User: The target is a SnoaL-like domain-containing protein from Micromonosporaceae.

Target sequence: MELETDQRQTMSSPSDLPELFRKAVDDGWVSDQRGAWLMRHFRATYFGSPEAFRDVTGYEAAVNGRGIPDLDLASRGTARAAALARRGATFARAALHRLNADYPDHPPASAYVSISEVDMDDEVVYVGDVTFVTTHHGEPPYLEDVEGLTANAVLVIDSAECVDPS

Starting binder: SVLSEEQQKQAMKILQAKLKKLGKVGGIAMARAKDDFDPEEIKKQVLKQKIAAVMVENADFEIDYKEYERLVEAAAQ

Backbone model:
């Protein structure tokens, strides 16, 4: 029991944080006049309009959402799904830790790591995605939208869990 | 990074899977789009953004860019 928890916390490796995600963590966060909390690295390459969204949650999820880098993964099946989950969780914890450290008064934030099965006719291919949202009064929670996309597994990581370095 | 022939075939299958999934995820944009925006245009905008992101995520790998561009164009239309 104790070994499993410690192993997960101490077994982060360079392959669990791909270079794109490392740069995103290093560039940190910004907030804007709408109250959106955005990863700088992802905001810099976002070309959509915030005016297209009825709420800030949707805008945050669109800007902050990325596929998990995976072309270097040789594994397939459940081993691939596990590797994607480790990458997403490692990134989510590092990014939320950075948010906590840089902006102690930020709104509660959550990362959503989703693992999906894609049927490619003769095999199933797992793909992973991660996004981040913060809490906005009067807006529907993001989790309802993620479940509507039929993800096969979703891991939710809250900023409150990421106060200490992981 | 230089990929072996086997790795490149696997990479292209993974990229096709990502594009197939992206064709299905337009629902997030539609669920939170403003009422006065055309939902098909919002879906197209989100799809284009996510396709561009996939290209950036994988820019470090030598892949068959001509075949990938063909797949991206098909998914965008």
């Amino acid at each position: 029991m104790e070994l499993e928890t410690d192993q997960r916390q101490t077994m982060s490796s360079p392959s669990d944080l791909p270079e794109l995600f490392r740069k995103a963590v290093d560039d940190g966060w910004v907030s804007d006049q709408r109250g959106a909390w955005l990863m700088r690295h992802f905001r810099a390459t976002y070309f959509g309009s915030p005016e297209a969204f009825r709420d800030v949650t949707g805008y945050e999820a669109a800007v902050n959402g990325r596929g998990i880098p995976d072309l270097d993964l040789a594994s397939r099946g459940t081993a691939r799904a596990a590797a994607l989950a480790r990458r997403g969780a490692t990134f989510a914890r590092a990014a939320l830790h950075r948010l906590n450290a840089d902006y102690p008064d930020h709104p509660p934030a959550s990362a959503y790591v989703s693992i999906s099965e894609v049927d490619m006719d003769d095999e199933v291919v797992y793909v992973g995605d991660v996004t981040f949202v913060t809490t906005h009064h009067g807006e529907p929670p993001y989790l309802e939208d993620v479940e509507g996309l039929t993800a096969n597994a979703v891991l939710v990581i809250d900023s409150a869990e990421c106060v200490d370095p992981s | 990074s230089v990929l072996s022939e086997e790795q490149q075939k696997q990479a292209m299958k993974i990229l096709q899977a990502k594009l197939k999934k992206l064709g299905k995820v337009g629902g997030i944009a539609m669920a939170r789009a403003k009422d006065d925006f055309d939902p098909e245009e919002i879906k197209k905008q989100v799809l284009k953004q996510k396709i561009a992101a996939v290209m950036v995520e994988n820019a470090d790998f030598e892949i068959d860019y001509k075949e990938y561009e063909r797949l991206v164009e098909a998914a965008a239309q």

All structures and binding effects here are computed estimates, untested by experiment.

What do the binder substitutions A11L and K34M do?

Model: Computed binding goes down. Leu11 rests on target Leu71 as alanine did, but Met34, in the loop after helix 1, loses lysine's contact with target Glu51. Binder Glu57 also leaves target Gly67. Neither substitution can be blamed alone.

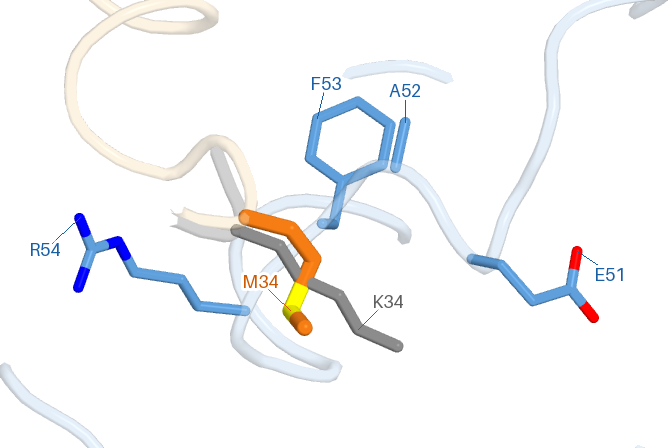
K34M beside target Glu51 and Arg54, with the old side chain gray, the new one orange and target residues blue. In every panel, a dashed line is a polar contact in that particular model; only those that persist from model to model count as bonds in the text.

User: What about I28T with I63L?

Model: The pair is predicted to be neutral. In helix 1, the smaller, polar Thr28 trades target Tyr142 and Leu149 for Asp145. Loop residue 63 gives up only a glancing contact with target Leu71.

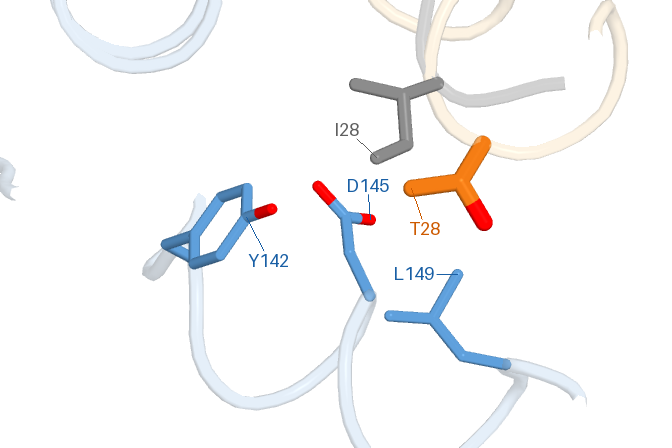
I28T near target Tyr142, Asp145 and Leu149.

User: And V25H with N58L?

Model: Computed binding holds level. His25 in helix 1 meets target Thr150 instead of the hydrophobic Leu149, while Leu58 in helix 2 lies against target Leu71 as asparagine did.

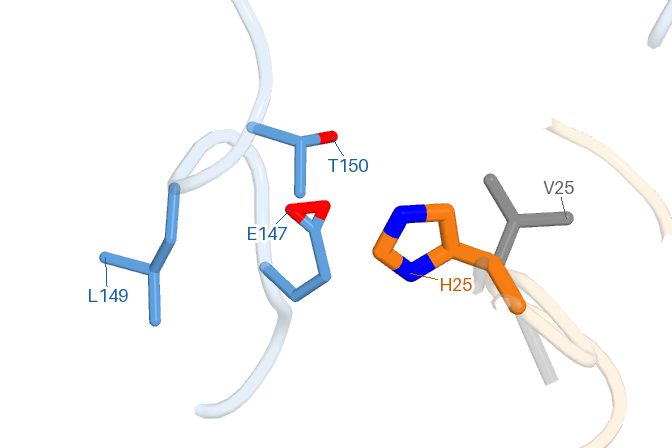
V25H near target Leu149 and Thr150.

User: How do A33P and E57R fare?

Model: They are predicted to be strongly deleterious, and the binder cannot be placed reliably. Its Ala33 backbone hydrogen-bonded to target Arg54, and its Glu57 to the backbone of target Gly67. Proline may constrain the loop, or the charge reversal may unsettle helix 2.

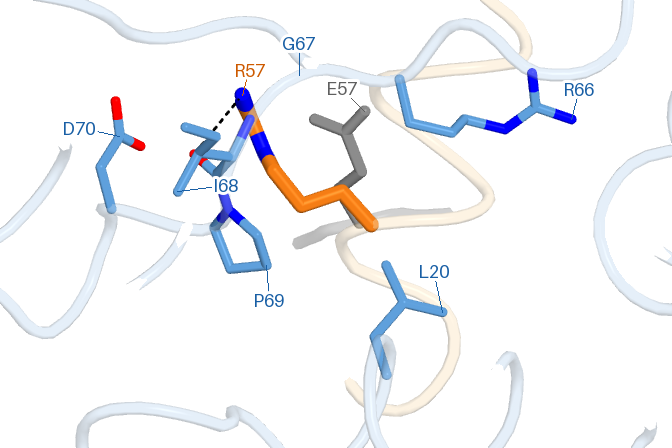
E57R near target Leu20, Arg66 and Gly67.

User: What happens with I28V and A31E?

Model: This variant is predicted to be tolerated. The shorter Val28 keeps target Tyr142 but loses Leu149. Glu31, late in helix 1, only grazes target Arg54 and Asp145, like alanine before it.

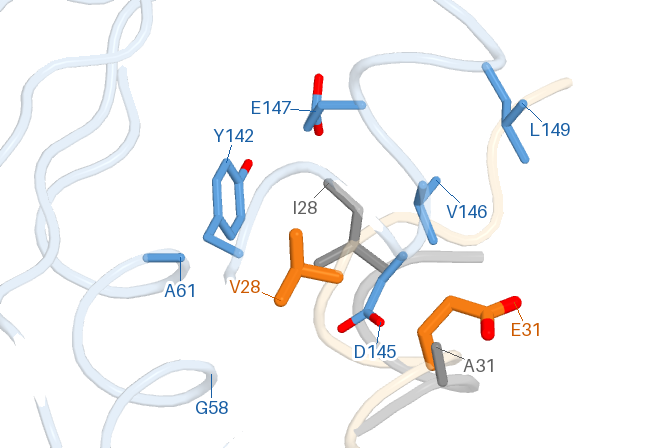
I28V and A31E near target Tyr142, Asp145 and Leu149.

User: What about E41K, I42R and V56T in helix 2?

Model: The calculation heavily disfavors them and gives no dependable pose. Of the original residues, only Ile42 sat firmly on the target, at Ala52. A long, charged arginine may suit that nonpolar contact poorly, though its effect is not isolated.

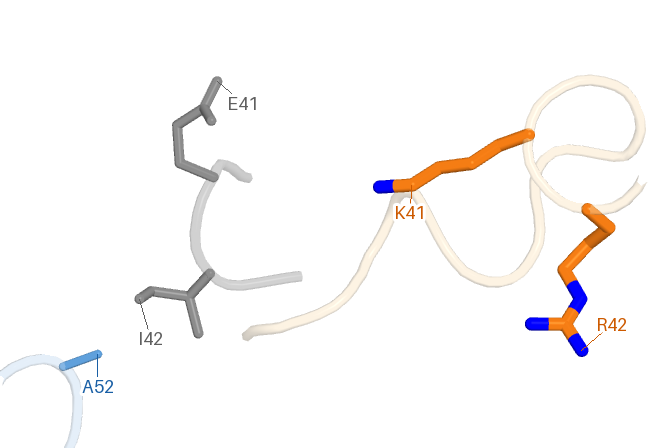
I42R and E41K near target Ala52, with the variant laid onto the baseline pose.

User: And F37W with K50Q?

Model: Computed binding is essentially unchanged. Trp37 keeps the loop's packing against target Glu51 and Ala52 and adds a hydrogen bond to the Glu51 backbone, which phenylalanine's ring cannot make. Gln50 loses lysine's bond to the backbone of target Gly65.

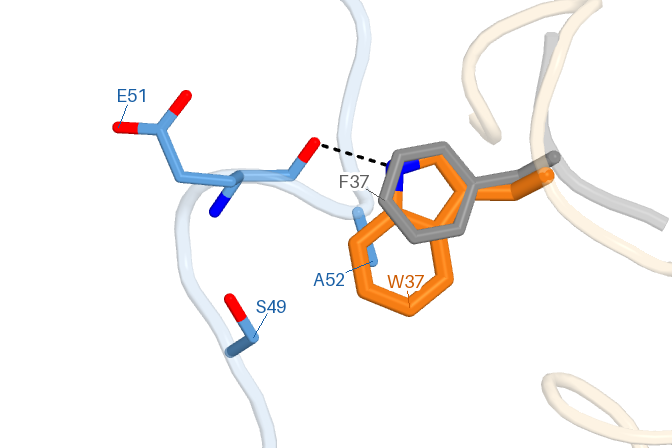
F37W beside target Glu51 and Ala52.

User: What do A17R and K20R do in helix 1?

Model: They are predicted to be very damaging, leaving the binder's position uncertain. Ala17 nestled against target Val118, Met120 and Val125, while Lys20 bonded to the backbone of target Asp119. Crowding that hydrophobic patch with Arg17 is a plausible cause, since K20R is the milder change.

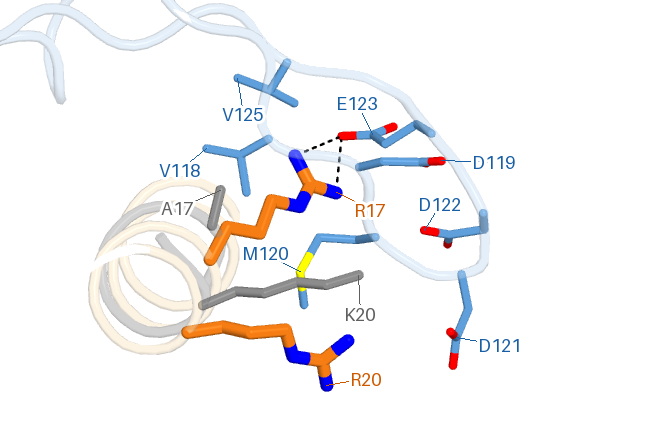
A17R and K20R near target Val118, Asp119, Met120 and Val125.

User: How about A33V with Q49F?

Model: The predicted effect is neutral. Val33 retains the bond to target Arg54, which uses the binder's backbone. In helix 2, Phe49 exchanges glutamine's hydrogen bonds to the target backbone for packing against target Thr45 and Arg66, and still touches Tyr46.

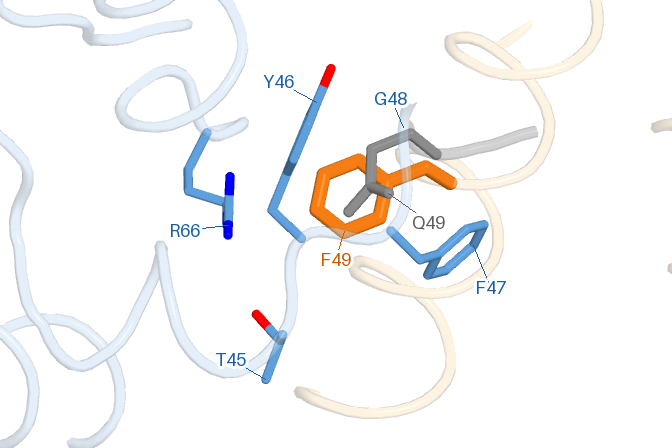
Q49F among target Thr45, Tyr46, Phe47 and Arg66.

User: And K18I, A31F and Q49H together?

Model: Computed binding drops sharply, with no trustworthy pose. Isoleucine cannot reproduce the salt bridge from binder Lys18 to target Asp70. Phe31 also adds bulk, and His49 may miss glutamine's bonds to the backbone of target Thr45 and Phe47. Any of these could contribute.

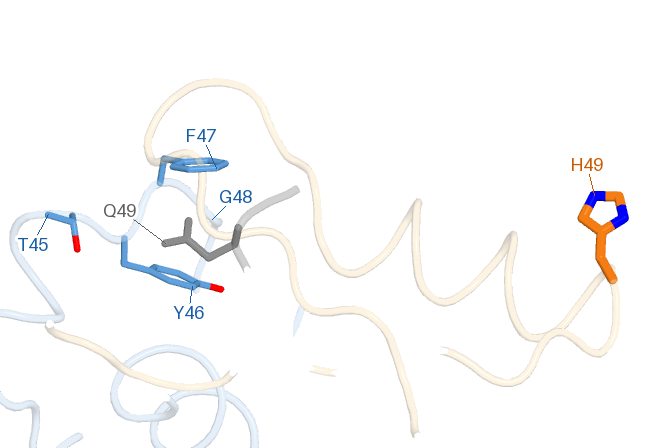
Q49H near target Thr45 and Phe47, with the variant laid onto the baseline pose.

User: What about K18R, I63E and D64N?

Model: This variant underperforms in silico, and its placement is too uncertain for contacts to explain why. Arg18 conserves the charge facing target Asp70. Glu63 adds a charge where isoleucine brushed target Leu71, and binder Asp64 had no lasting contact.

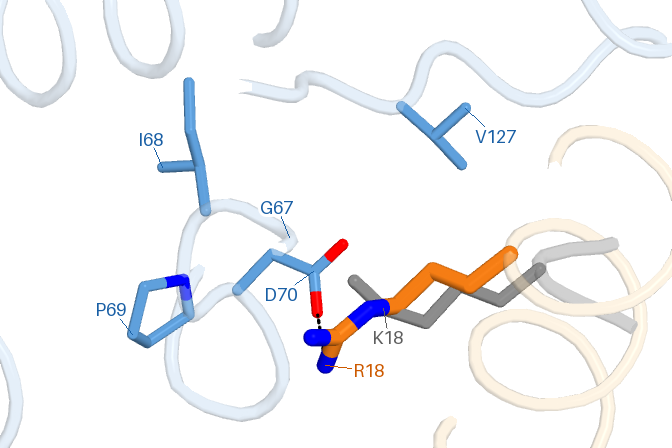
K18R near target Ile68, Asp70 and Val127.

User: How do Q10N and K34R compare with the baseline?

Model: They perform about equally in silico. The shorter Asn10 loses helix 1's hydrogen bond to target Arg76. Arg34 preserves the backbone pairing with target Ala52 and bonds to the backbone of target Glu51.

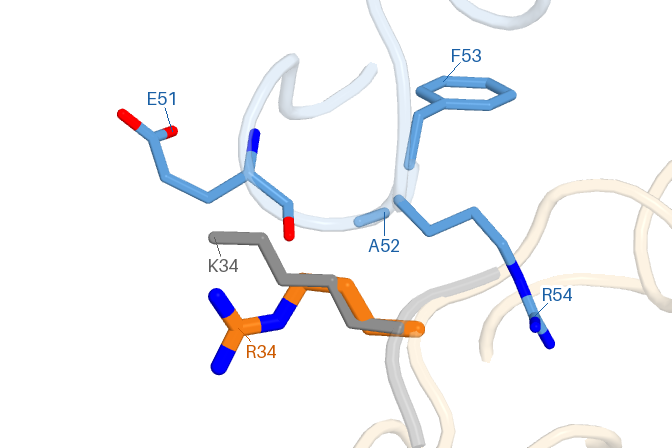
K34R beside target Glu51, Ala52 and Arg54.

User: What follows from K18R, A31E and R32K?

Model: The combination is predicted to be tolerated. At the end of helix 1, Lys32 loses arginine's salt bridges to target Asp55 and Asp145 but keeps its backbone pairing with target Arg54. Perhaps in compensation, the Glu31 backbone also bonds to that arginine, and Arg18 reaches target Val127 while holding Asp70.

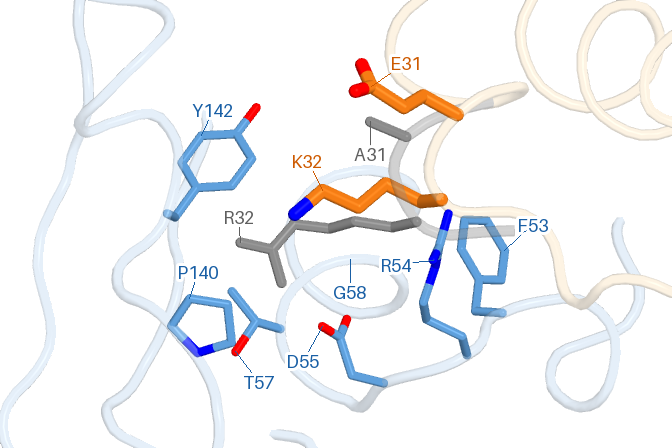
R32K and A31E near target Arg54, Asp55 and Gly58.

User: And K18R with Q45Y?

Model: The calculation neither favors nor disfavors them. Arg18 again pairs with target Asp70 and leans on Val127. Tyr45 stays on target Gly48 and gains a bond to the Phe47 backbone, but binder Gln49 and Glu57, further along helix 2, lose hydrogen bonds.

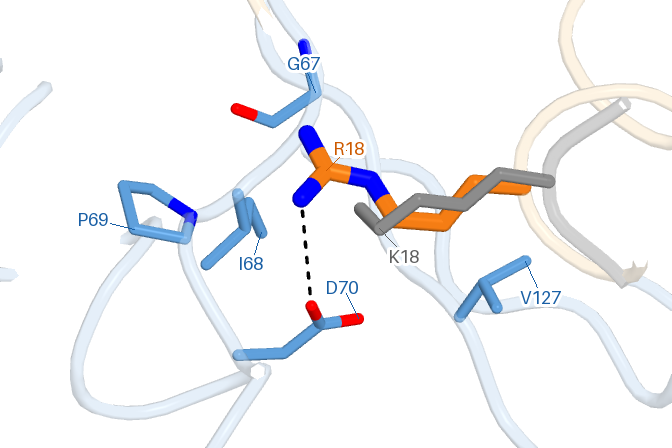
K18R beside target Gly67, Asp70 and Val127.

User: What do K20L and V25G do?

Model: These helix 1 substitutions are predicted to be neutral. Leu20 gives up lysine's hydrogen bond to the backbone of target Asp119, but its nonpolar side chain lies against Met120 as well as Val118. Gly25, with no side chain, loses valine's contact with target Leu149, and binder Ile28 leaves that residue too.

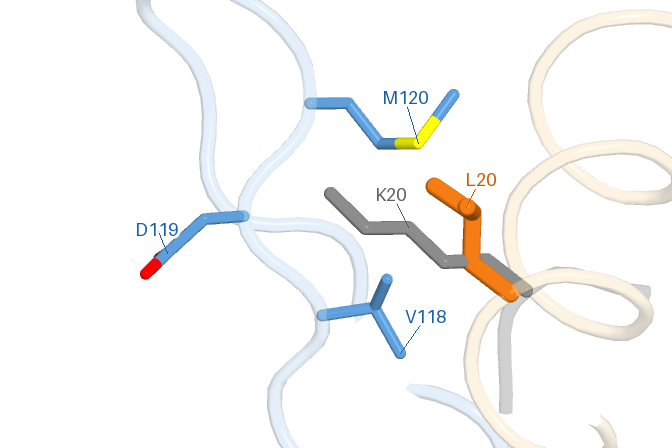
K20L beside target Val118, Asp119 and Met120.

User: What about Q10E, K18R and L71Q?

Model: Computed binding goes up, and this variant replaces the starting design as the baseline. Glu10 turns a hydrogen bond with target Arg76 into a salt bridge, despite lying near target Glu123. Arg18 keeps target Asp70 and trades the Ile68 backbone bond for Val127 packing. Binder residue 71, in helix 3, has no stable contact before or after. Since earlier K18R variants bring no gain, the new charge pair is a plausible but unproven contributor.

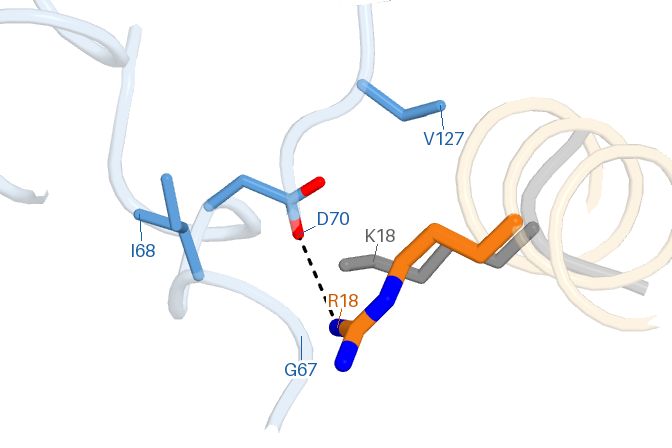
K18R near target Ile68, Asp70 and Val127.

User: On that baseline, how do F37G and D64N fare?

Model: The calculation strongly favors them, and both join the baseline. Gly37 loses phenylalanine's packing against target Glu51 and Ala52, while Asn64, like the aspartate it replaces, makes no lasting contact. Binder Lys34 now rests on target Glu51 and bonds to its backbone, and binder Gln45 reaches target Tyr46, though helix 1 loses some contacts, including one with target Tyr142. Glycine's flexibility may let the loop settle more comfortably, but the contacts do not explain so large a gain, and neither substitution is isolated.

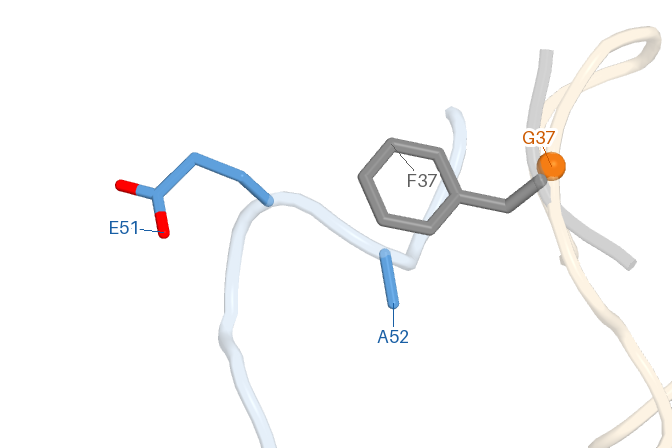
F37G near target Glu51 and Ala52.

User: And K20I with R32K?

Model: This variant badly underperforms in silico, and the binder shifts on the target. Ile20 keeps target Val118 but loses Met120 and the bond to the Asp119 backbone. Lys32 retains none of arginine's contacts, including the salt bridges to target Asp55 and Asp145. R32K is tolerated alongside K18R and A31E, and leucine is tolerated at position 20, so the damage may depend on this baseline, this pairing or the way isoleucine branches close to the helix backbone.

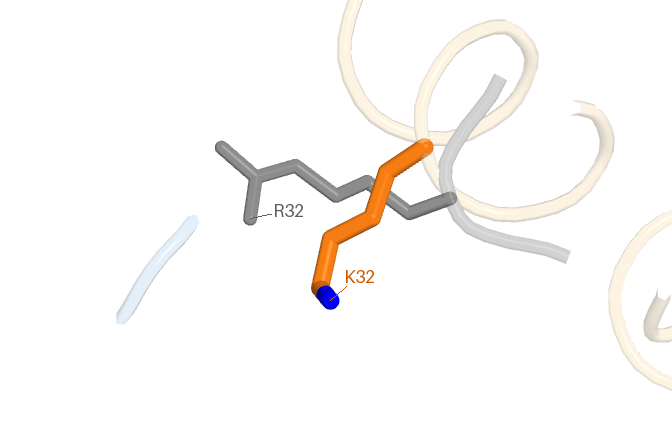
R32K, with the baseline binder laid onto the new pose and no target residue close enough to be drawn.

User: Which design comes out best overall?

Model: The one carrying Q10E, K18R, F37G, D64N and L71Q. It far outperforms the starting design in silico, and its interface is predicted with confidence.

Final binder: SVLSEEQQKEAMKILQARLKKLGKVGGIAMARAKDDGDPEEIKKQVLKQKIAAVMVENADFEINYKEYERQVEAAAQ

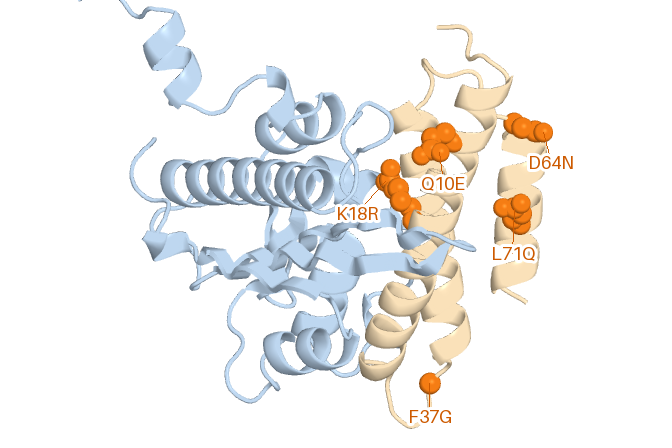
The final complex, with the target pale blue, the binder pale orange and the side chains that differ from the start as orange spheres.

User: What does this target want from a binder?

Model: The predictions favor a helix 1 that combines complementary charges with nonpolar packing. Binder Glu10 pairs with target Arg76, Lys13 with target Glu123, Arg18 with target Asp70, and Arg32 with target Asp55 and Asp145, while Lys21 hydrogen-bonds to target Ser114 and Ser116. Binder Ala11, Ile14 and Leu15 gather around target Leu71, joined by binder Asn58 and Phe61, and the small Ala17 fits against target Val118, Met120 and Val125.

Beyond that helix, they favor backbone hydrogen bonds from binder residues 32 to 34 to target Ala52 and Arg54, a basic side chain at 34, an acidic one at 35, and Gly37 together with Asn64. In helix 2, the nonpolar Ile42 covers target Ala52 and Phe53, and position 49 accepts glutamine or phenylalanine beside target Tyr46. Binder positions 25 and 28 appear forgiving.

The changes to avoid are arginine at 17, 42 or 57, proline at 33, loss of the positive charge at 18, and K20I combined with R32K. Each belongs to a strongly disfavored variant with several substitutions, so its individual cost remains an inference.